Scientist: The target is YunG, a bacterial protein, and the binder is a nanobody.

Target sequence: MDHVQRKQIYEALIKSWSIETSSKWTIENPAKGQCGVTALVVQDIYGGEIKKTKVRKAWHFYNFIDGQRFDFTEAQFNEKLNYMDIESNREEAFADTNEKQYSMLKKKITKELKLSFDS

Starting nanobody: QVQLVESGGGLVQPGGSLRLSCAASGRTSFFEEVFGAAWFRQAPGQGLEAVATIYGEASIAYYADSVKGRFTISRDNSKNTLYLQMNSLRAEDTAVYYCAAMETFYSGFDYWGQGTLVTVSS

Computed backbone of the complex, before any changes:
Amino acid sequence: MDHVQRKQIYEALIKSWSIETSSKWTIENPAKGQCGVTALVVQDIYGGEIKKTKVRKAWHFYNFIDGQRFDFTEAQFNEKLNYMDIESNREEAFADTNEKQYSMLKKKITKELKLSFDS
Amino acid sequence: QVQLVESGGGLVQPGGSLRLSCAASGRTSFFEEVFGAAWFRQAPGQGLEAVATIYGEASIAYYADSVKGRFTISRDNSKNTLYLQMNSLRAEDTAVYYCAAMETFYSGFDYWGQGTLVTVSS
């Protein structure tokens, strides 16, 4: 995933994240509480693996695609993370979200990425 | 070293309008280069509240529920300036307003102005 694609995904995610994809969403921290749902949707679109690390007392989920780490929800934290890159899976990431939030993000991001690619 | 300086605050009657400006100095393309920018406010005896945020090259804007439909955040990259247009002002909009910016998607809002006072009173 090159720099241009990464930037397009971030802007699409910013547009797609809402209170409907995480109850912790805020205008100043739109990635808040979005890590499980985002890891699932990114894997749906780009494949790869889901990995996790511990942040304080909770698991934080993110993606490994073609051997590279992509943490699209790192912005929710005001600190540099210590990535342990522990193996994870969809079941663990899904426990951090629900079907309604997942379906909503998947629908929105699919729409935004098609519009981004067509432009 | 980047400095953010707010202007345009003042005394206004309920129902009136103000336009706040935030000029960046020290980097000529500052607002074009940062991941995000925002206006926060702090009313007397209250904590900081995010009022409006703007993200990315597409200028994706969000608003607090209390200001939706009345306030508009924008930026003019040619003037290296962030704006907040405030219409239909109410007494509860009285606060010190702060300009802020987020250098990267993981840095948080690292850059802050000194604030400009907006007073809405009859």

Where do they meet?

Colleague: At a site made of helices and loops. All structures and outcomes here are computed, not measured. Numbering is sequential along each chain, with no antibody scheme. The nanobody's CDR2 covers target Ile14 and Ile27, its framework meets target Glu28, and CDR3 reaches target Tyr10 and Glu74.

Scientist: Call the best design so far the reference. How does nanobody mutation Y62M compare?

Colleague: It is predicted to strengthen binding and becomes the reference. Tyr62 hydrogen-bonds to the backbone of target Ile14. Methionine trades that bond for packing against Ile14 and still touches target Trp25 and Ile27, so a flexible, nonpolar side chain may suit this hydrophobic patch.

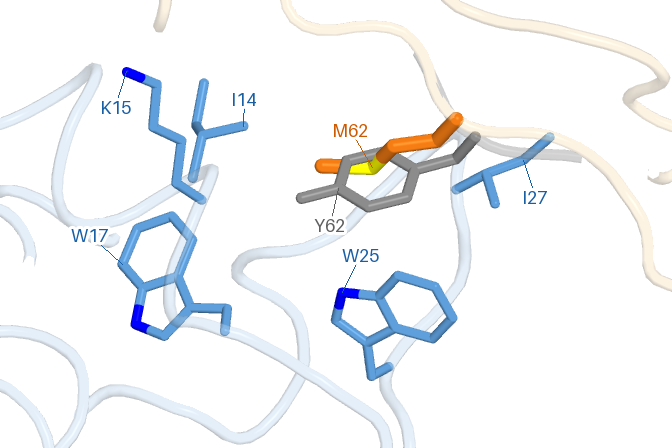
Y62M, with the old side chain gray, the new one orange, and target residues including Ile14, Trp25 and Ile27 blue. Here and below, any dashes link polar atoms that lie close in one sampled model; the text goes by what most predictions agree on, which may be fewer bonds.

Scientist: What about G56R?

Colleague: It ranks far worse. Gly56 in CDR2 only grazes target Glu11, and arginine leaves no reliable model of the complex. There may be too little room for it.

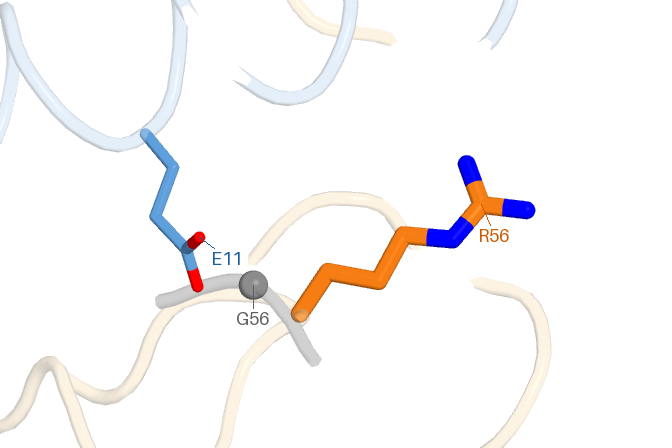
G56R beside target Glu11.

Scientist: And T104Y, in CDR3?

Colleague: Predicted binding is about the same, so Thr104 stays. Neither side chain makes lasting contact with the target in this setting.

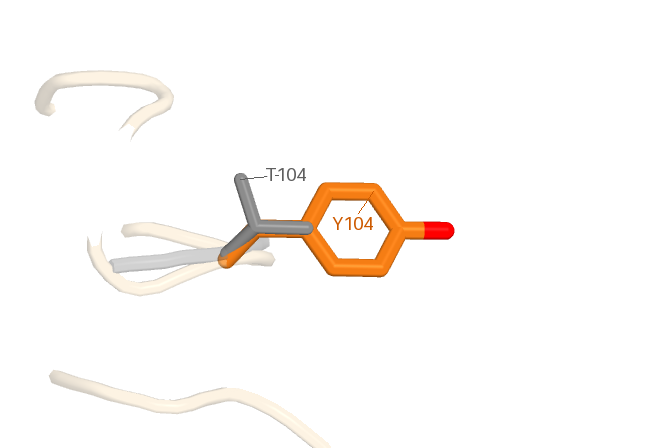
T104Y, with no target residue near enough to draw.

Scientist: How does F35M/T53K/I60Y fare?

Colleague: It is expected to reduce affinity sharply, and its placement is uncertain. In the reference, Phe35 and Ile60 both touch target Ile14, while Thr53 hydrogen-bonds to the backbone of target Ile27. Any of the mutations could upset that fit.

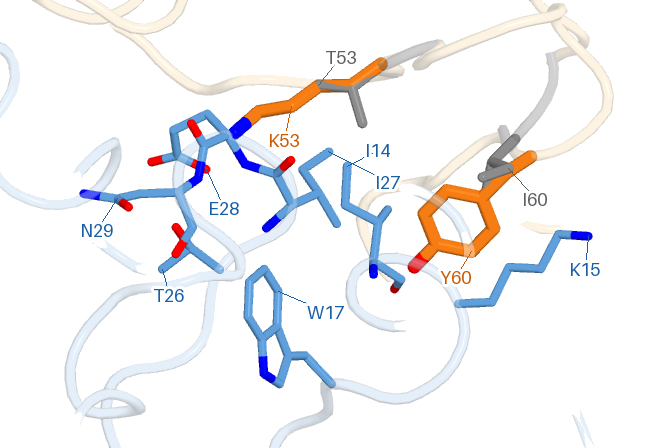
I60Y and T53K laid onto the earlier pose, near target Ile14, Lys15, Ile27 and Glu28.

Scientist: What does Y55S do?

Colleague: Predicted binding is much weaker. Tyr55 lies against target Ile14 and Pro30 and hydrogen-bonds to the Ile27 backbone. Serine is probably too short to span them, and no dependable pose emerges.

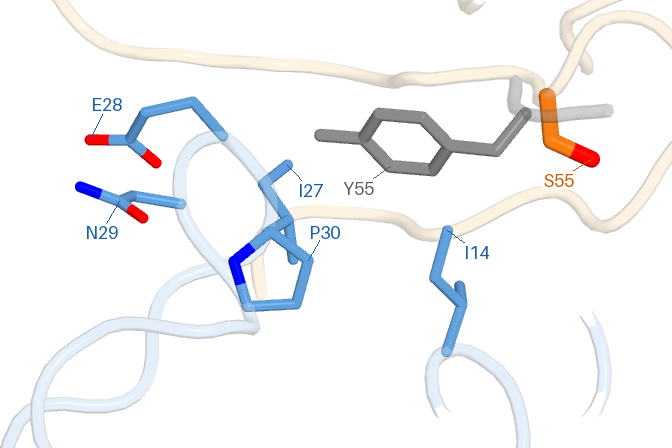
Y55S laid onto the earlier pose, near target Ile14, Ile27 and Pro30.

Scientist: And T53K/A58R/F105Y?

Colleague: This variant ranks far worse and cannot be placed reliably. It shares T53K with the earlier triple, so crowding by lysine at target Ile27 and Glu28 is a suspect, but nothing isolates it.

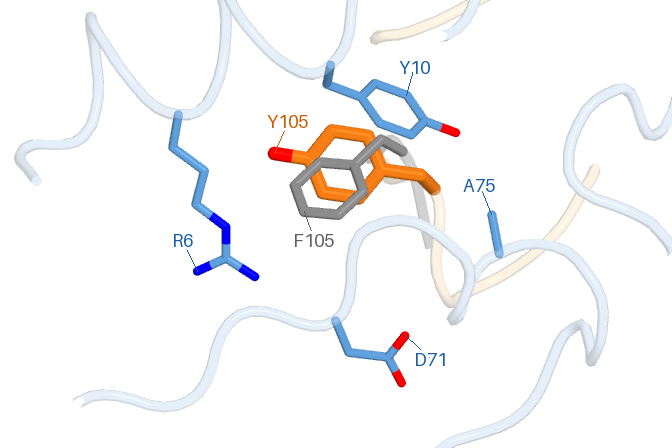
F105Y laid onto the earlier pose, near target Arg6, Tyr10 and Ala75.

Scientist: What about F105L alone?

Colleague: It ranks about the same, and the reference stands. Phe105 rests against target Arg6 and Tyr10, whereas leucine touches target Ala75. The position seems to allow more than one hydrophobic arrangement.

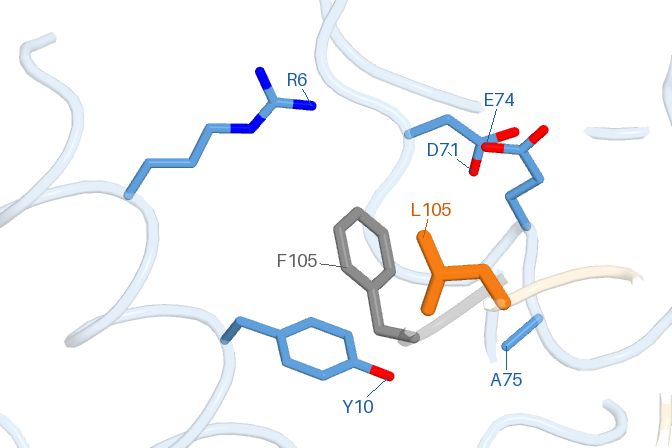
F105L among target Arg6, Tyr10, Glu74 and Ala75.

Scientist: How does A61I/F105W/Y106G compare?

Colleague: It is expected to enhance affinity, and all three mutations carry forward. Trp105 spreads across target Tyr10, Ile14, Trp17, Pro30, Ala31 and Ala75 and hydrogen-bonds to the Phe72 backbone. Gly106 gives up tyrosine's contact with target Glu74, and position 61 has no steady contact either way. The larger ring may fill the surface better while glycine lets the loop adjust, though their effects aren't separated.

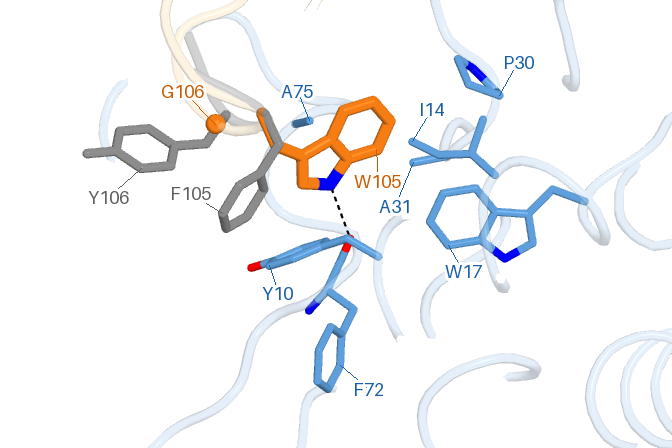
F105W and Y106G with target Tyr10, Trp17, Pro30, Phe72 and Ala75.

Scientist: What happens with Y55R?

Colleague: It is predicted to weaken binding greatly. Arginine keeps tyrosine's packing against target Ile14 and Pro30 and its backbone hydrogen bonds, so the local contacts don't explain the drop. Elsewhere, nanobody Trp105 loses target Pro30 and nanobody Phe109 loses target Glu28. A charged, flexible chain may be a poor substitute for the ring.

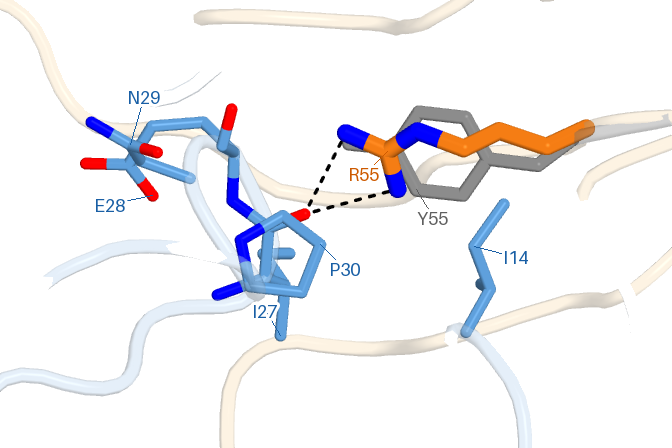
Y55R with target Ile14, Ile27, Glu28 and Pro30.

Scientist: And I61A/T104Y/D110K?

Colleague: Predicted binding is stronger, making this the reference. Tyr104 now lies against target Lys7 and hydrogen-bonds to Glu11, while nanobody positions 61 and 110 make no steady contact. Since T104Y alone makes little difference in the earlier background, the altered CDR3 or the accompanying mutations probably matter. In this model, Trp105 sits against target Arg6, Lys7 and Tyr10.

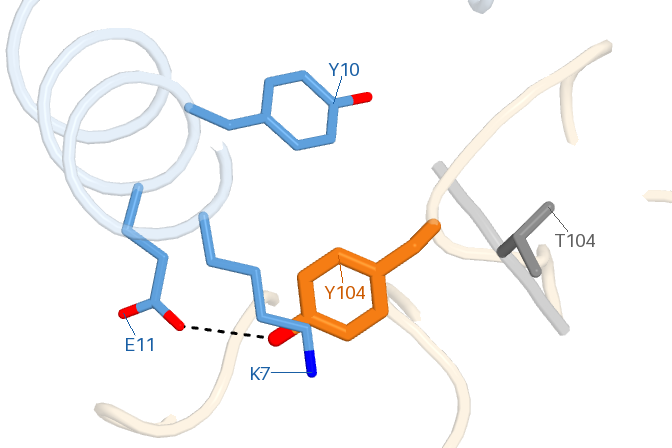
T104Y with target Lys7, Tyr10 and Glu11.

Scientist: What about Y104N/S107R/G108F?

Colleague: It ranks worse. Asn104 loses the tyrosine's contacts, Arg107 loses serine's packing against target Asn78, and Phe108 loses glycine's backbone hydrogen bonds to target Ala75 and Phe77. Each loss could loosen CDR3.

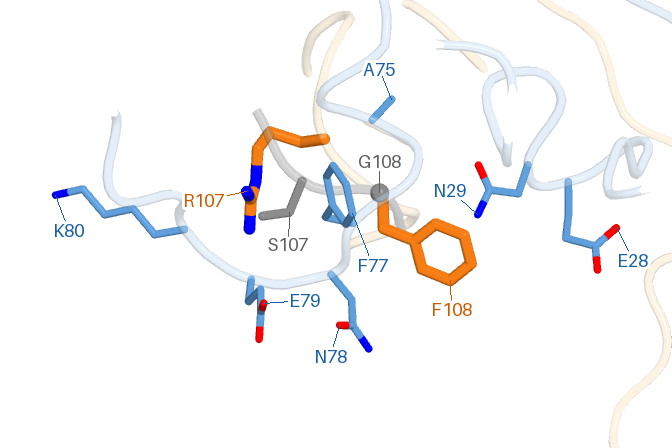
S107R and G108F near target Ala75, Phe77, Asn78 and Lys80.

Scientist: How does A58E/M62Y/Y104T do?

Colleague: Predicted binding is far weaker. Glu58 forms a salt bridge with target Lys15 but sits near target Glu11, which may repel it. The other mutations restore the less favored Tyr62 and remove Tyr104's contacts, so the cost may be shared.

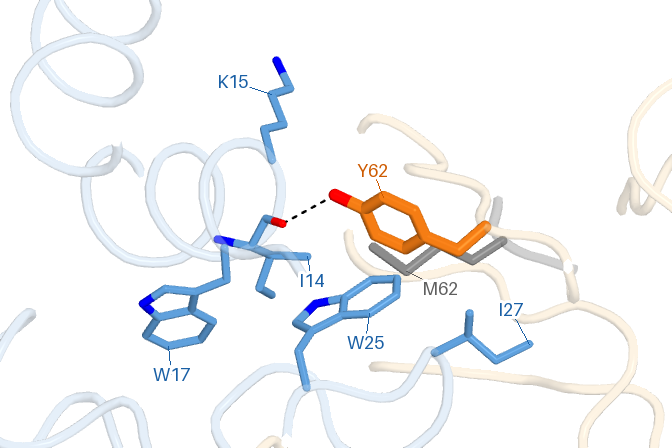
M62Y with target Ile14, Trp25 and Ile27.

Scientist: And T53D/G56R/Y104F?

Colleague: It ranks far worse, with no trustworthy pose. G56R alone does likewise and may be enough. Aspartate at 53 could also repel target Glu28, and phenylalanine at 104 lacks a hydroxyl to offer target Glu11.

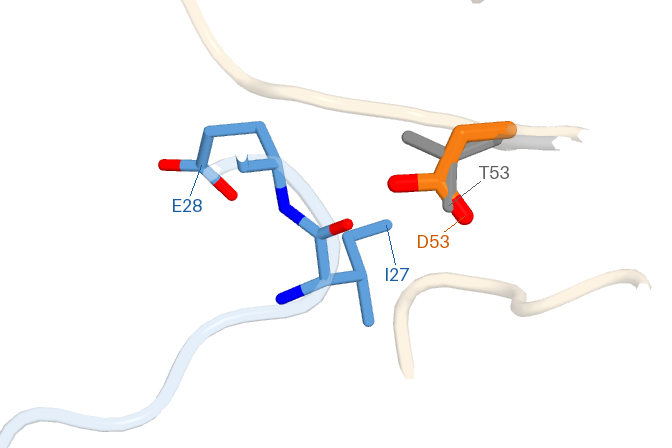
T53D laid onto the earlier pose, beside target Ile27 and Glu28.

Scientist: What does Y104T/G106R/G108T give?

Colleague: It is expected to reduce affinity. Tyr104's contacts disappear, and Arg106 brings a positive charge close to target Arg6. Thr108 hydrogen-bonds to target Asn78, but the backbone bonds to Ala75 and Phe77 are gone. The new bond apparently doesn't offset the losses.

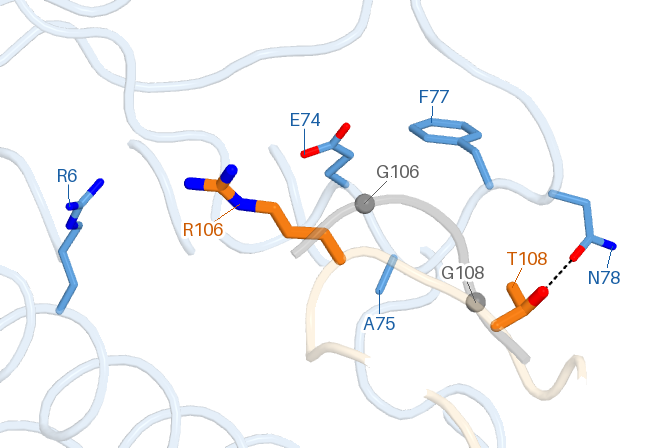
G108T and G106R with target Arg6, Ala75, Phe77 and Asn78.

Scientist: And Y55K/M62Y/G106D?

Colleague: It is predicted to weaken binding greatly, and the model is too uncertain to read contacts from. Losing Tyr55 is a likely cause, given serine and arginine there, though the other mutations may contribute.

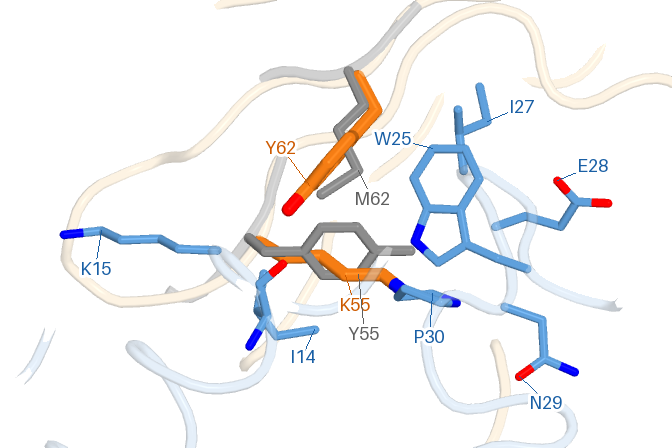
M62Y and Y55K laid onto the earlier pose, near target Ile14, Trp25, Ile27 and Pro30.

Scientist: How about E57H/W105E/S107H?

Colleague: Predicted binding is weaker. His107 gains hydrogen bonds to target Glu74 and the Glu79 backbone, and Glu105 forms a salt bridge with target Arg6. However, tryptophan's broad packing shrinks, and His57 loses the salt bridge to target Lys7. Exposed polar contacts compete with water, so they may repay less than the ring provides.

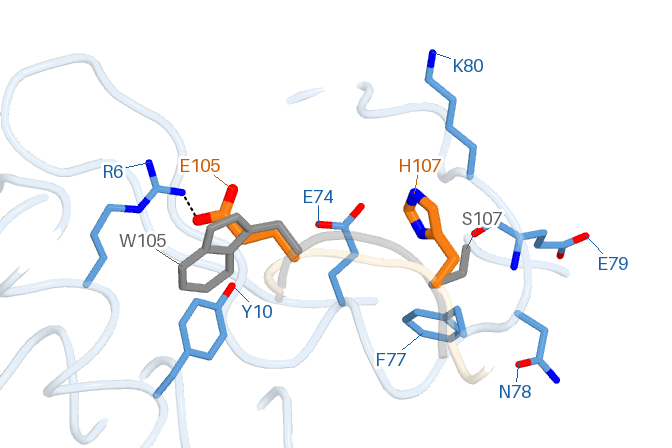
S107H and W105E with target Arg6, Tyr10, Glu74 and Glu79.

Scientist: What happens with G56A/E57K/I60D?

Colleague: Predicted binding is essentially unchanged, and the reference stays. Ala56 only brushes target Glu11, as glycine does. Lys57 loses the salt bridge to target Lys7, and Asp60 loses isoleucine's packing against target Ile14 and Lys15. Those contacts may be dispensable, or removing Glu57's repulsion from target Glu11 may compensate.

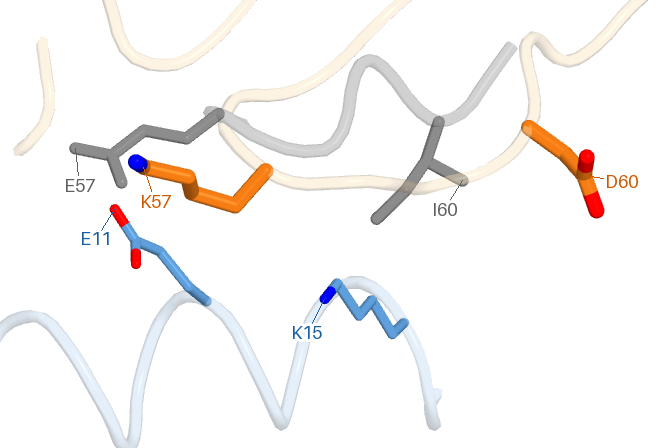
E57K and I60D near target Glu11 and Lys15, with the old binder laid onto the new pose.

Scientist: And G108N?

Colleague: It ranks worse. Asparagine touches target Asn78 but forfeits the backbone hydrogen bonds to Ala75 and Phe77, as phenylalanine and threonine do. This single mutation suggests that glycine's small size or flexibility lets the two backbones meet.

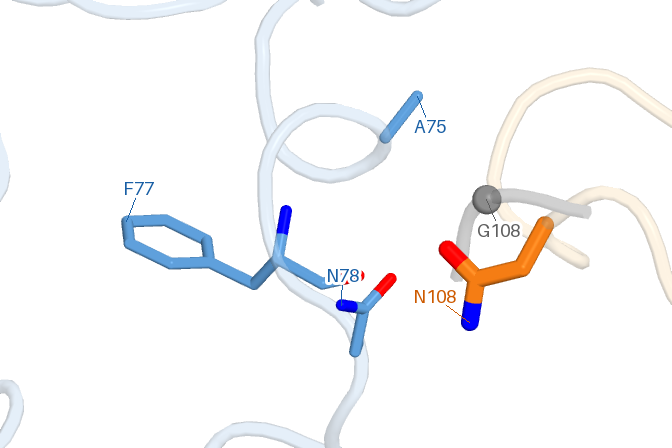
G108N with target Ala75, Phe77 and Asn78.

Scientist: Which design is best overall?

Colleague: The one carrying Y62M/T104Y/F105W/Y106G/D110K relative to the start. It ranks far better than the starting nanobody, and its interface is predicted with confidence.

Its sequence: QVQLVESGGGLVQPGGSLRLSCAASGRTSFFEEVFGAAWFRQAPGQGLEAVATIYGEASIAMYADSVKGRFTISRDNSKNTLYLQMNSLRAEDTAVYYCAAMEYWGSGFKYWGQGTLVTVSS

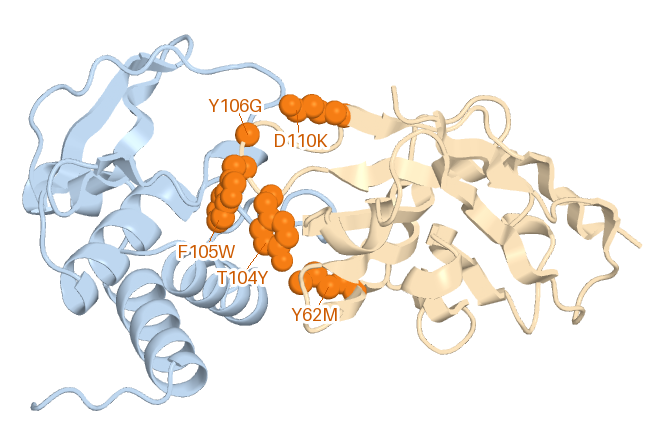
The final complex, with the target pale blue, the binder pale orange, and side chains that differ from the start as orange spheres.

Scientist: So what does this target want from a binder?

Colleague: In CDR2, the predictions favor Tyr55 spanning target Ile14 and Pro30, and flexible, nonpolar Met62 against target Ile14, Trp25 and Ile27. Position 56 is best kept small, and compact, polar Thr53 seems to suit the target's Ile27 backbone.

In CDR3, they favor Gly108 for backbone pairing with target Ala75 and Phe77, Tyr104 reaching target Lys7 and Glu11, and a large aromatic at 105 against target Tyr10, followed by glycine. Support for the choices at 53 and 104 to 106 comes from combined mutations, so it is less certain.

They argue against replacing Tyr55 or Gly108 and against arginine at 56. More tentatively, they disfavor charges at 53 or 105, and like charges beside target Arg6 or Glu11.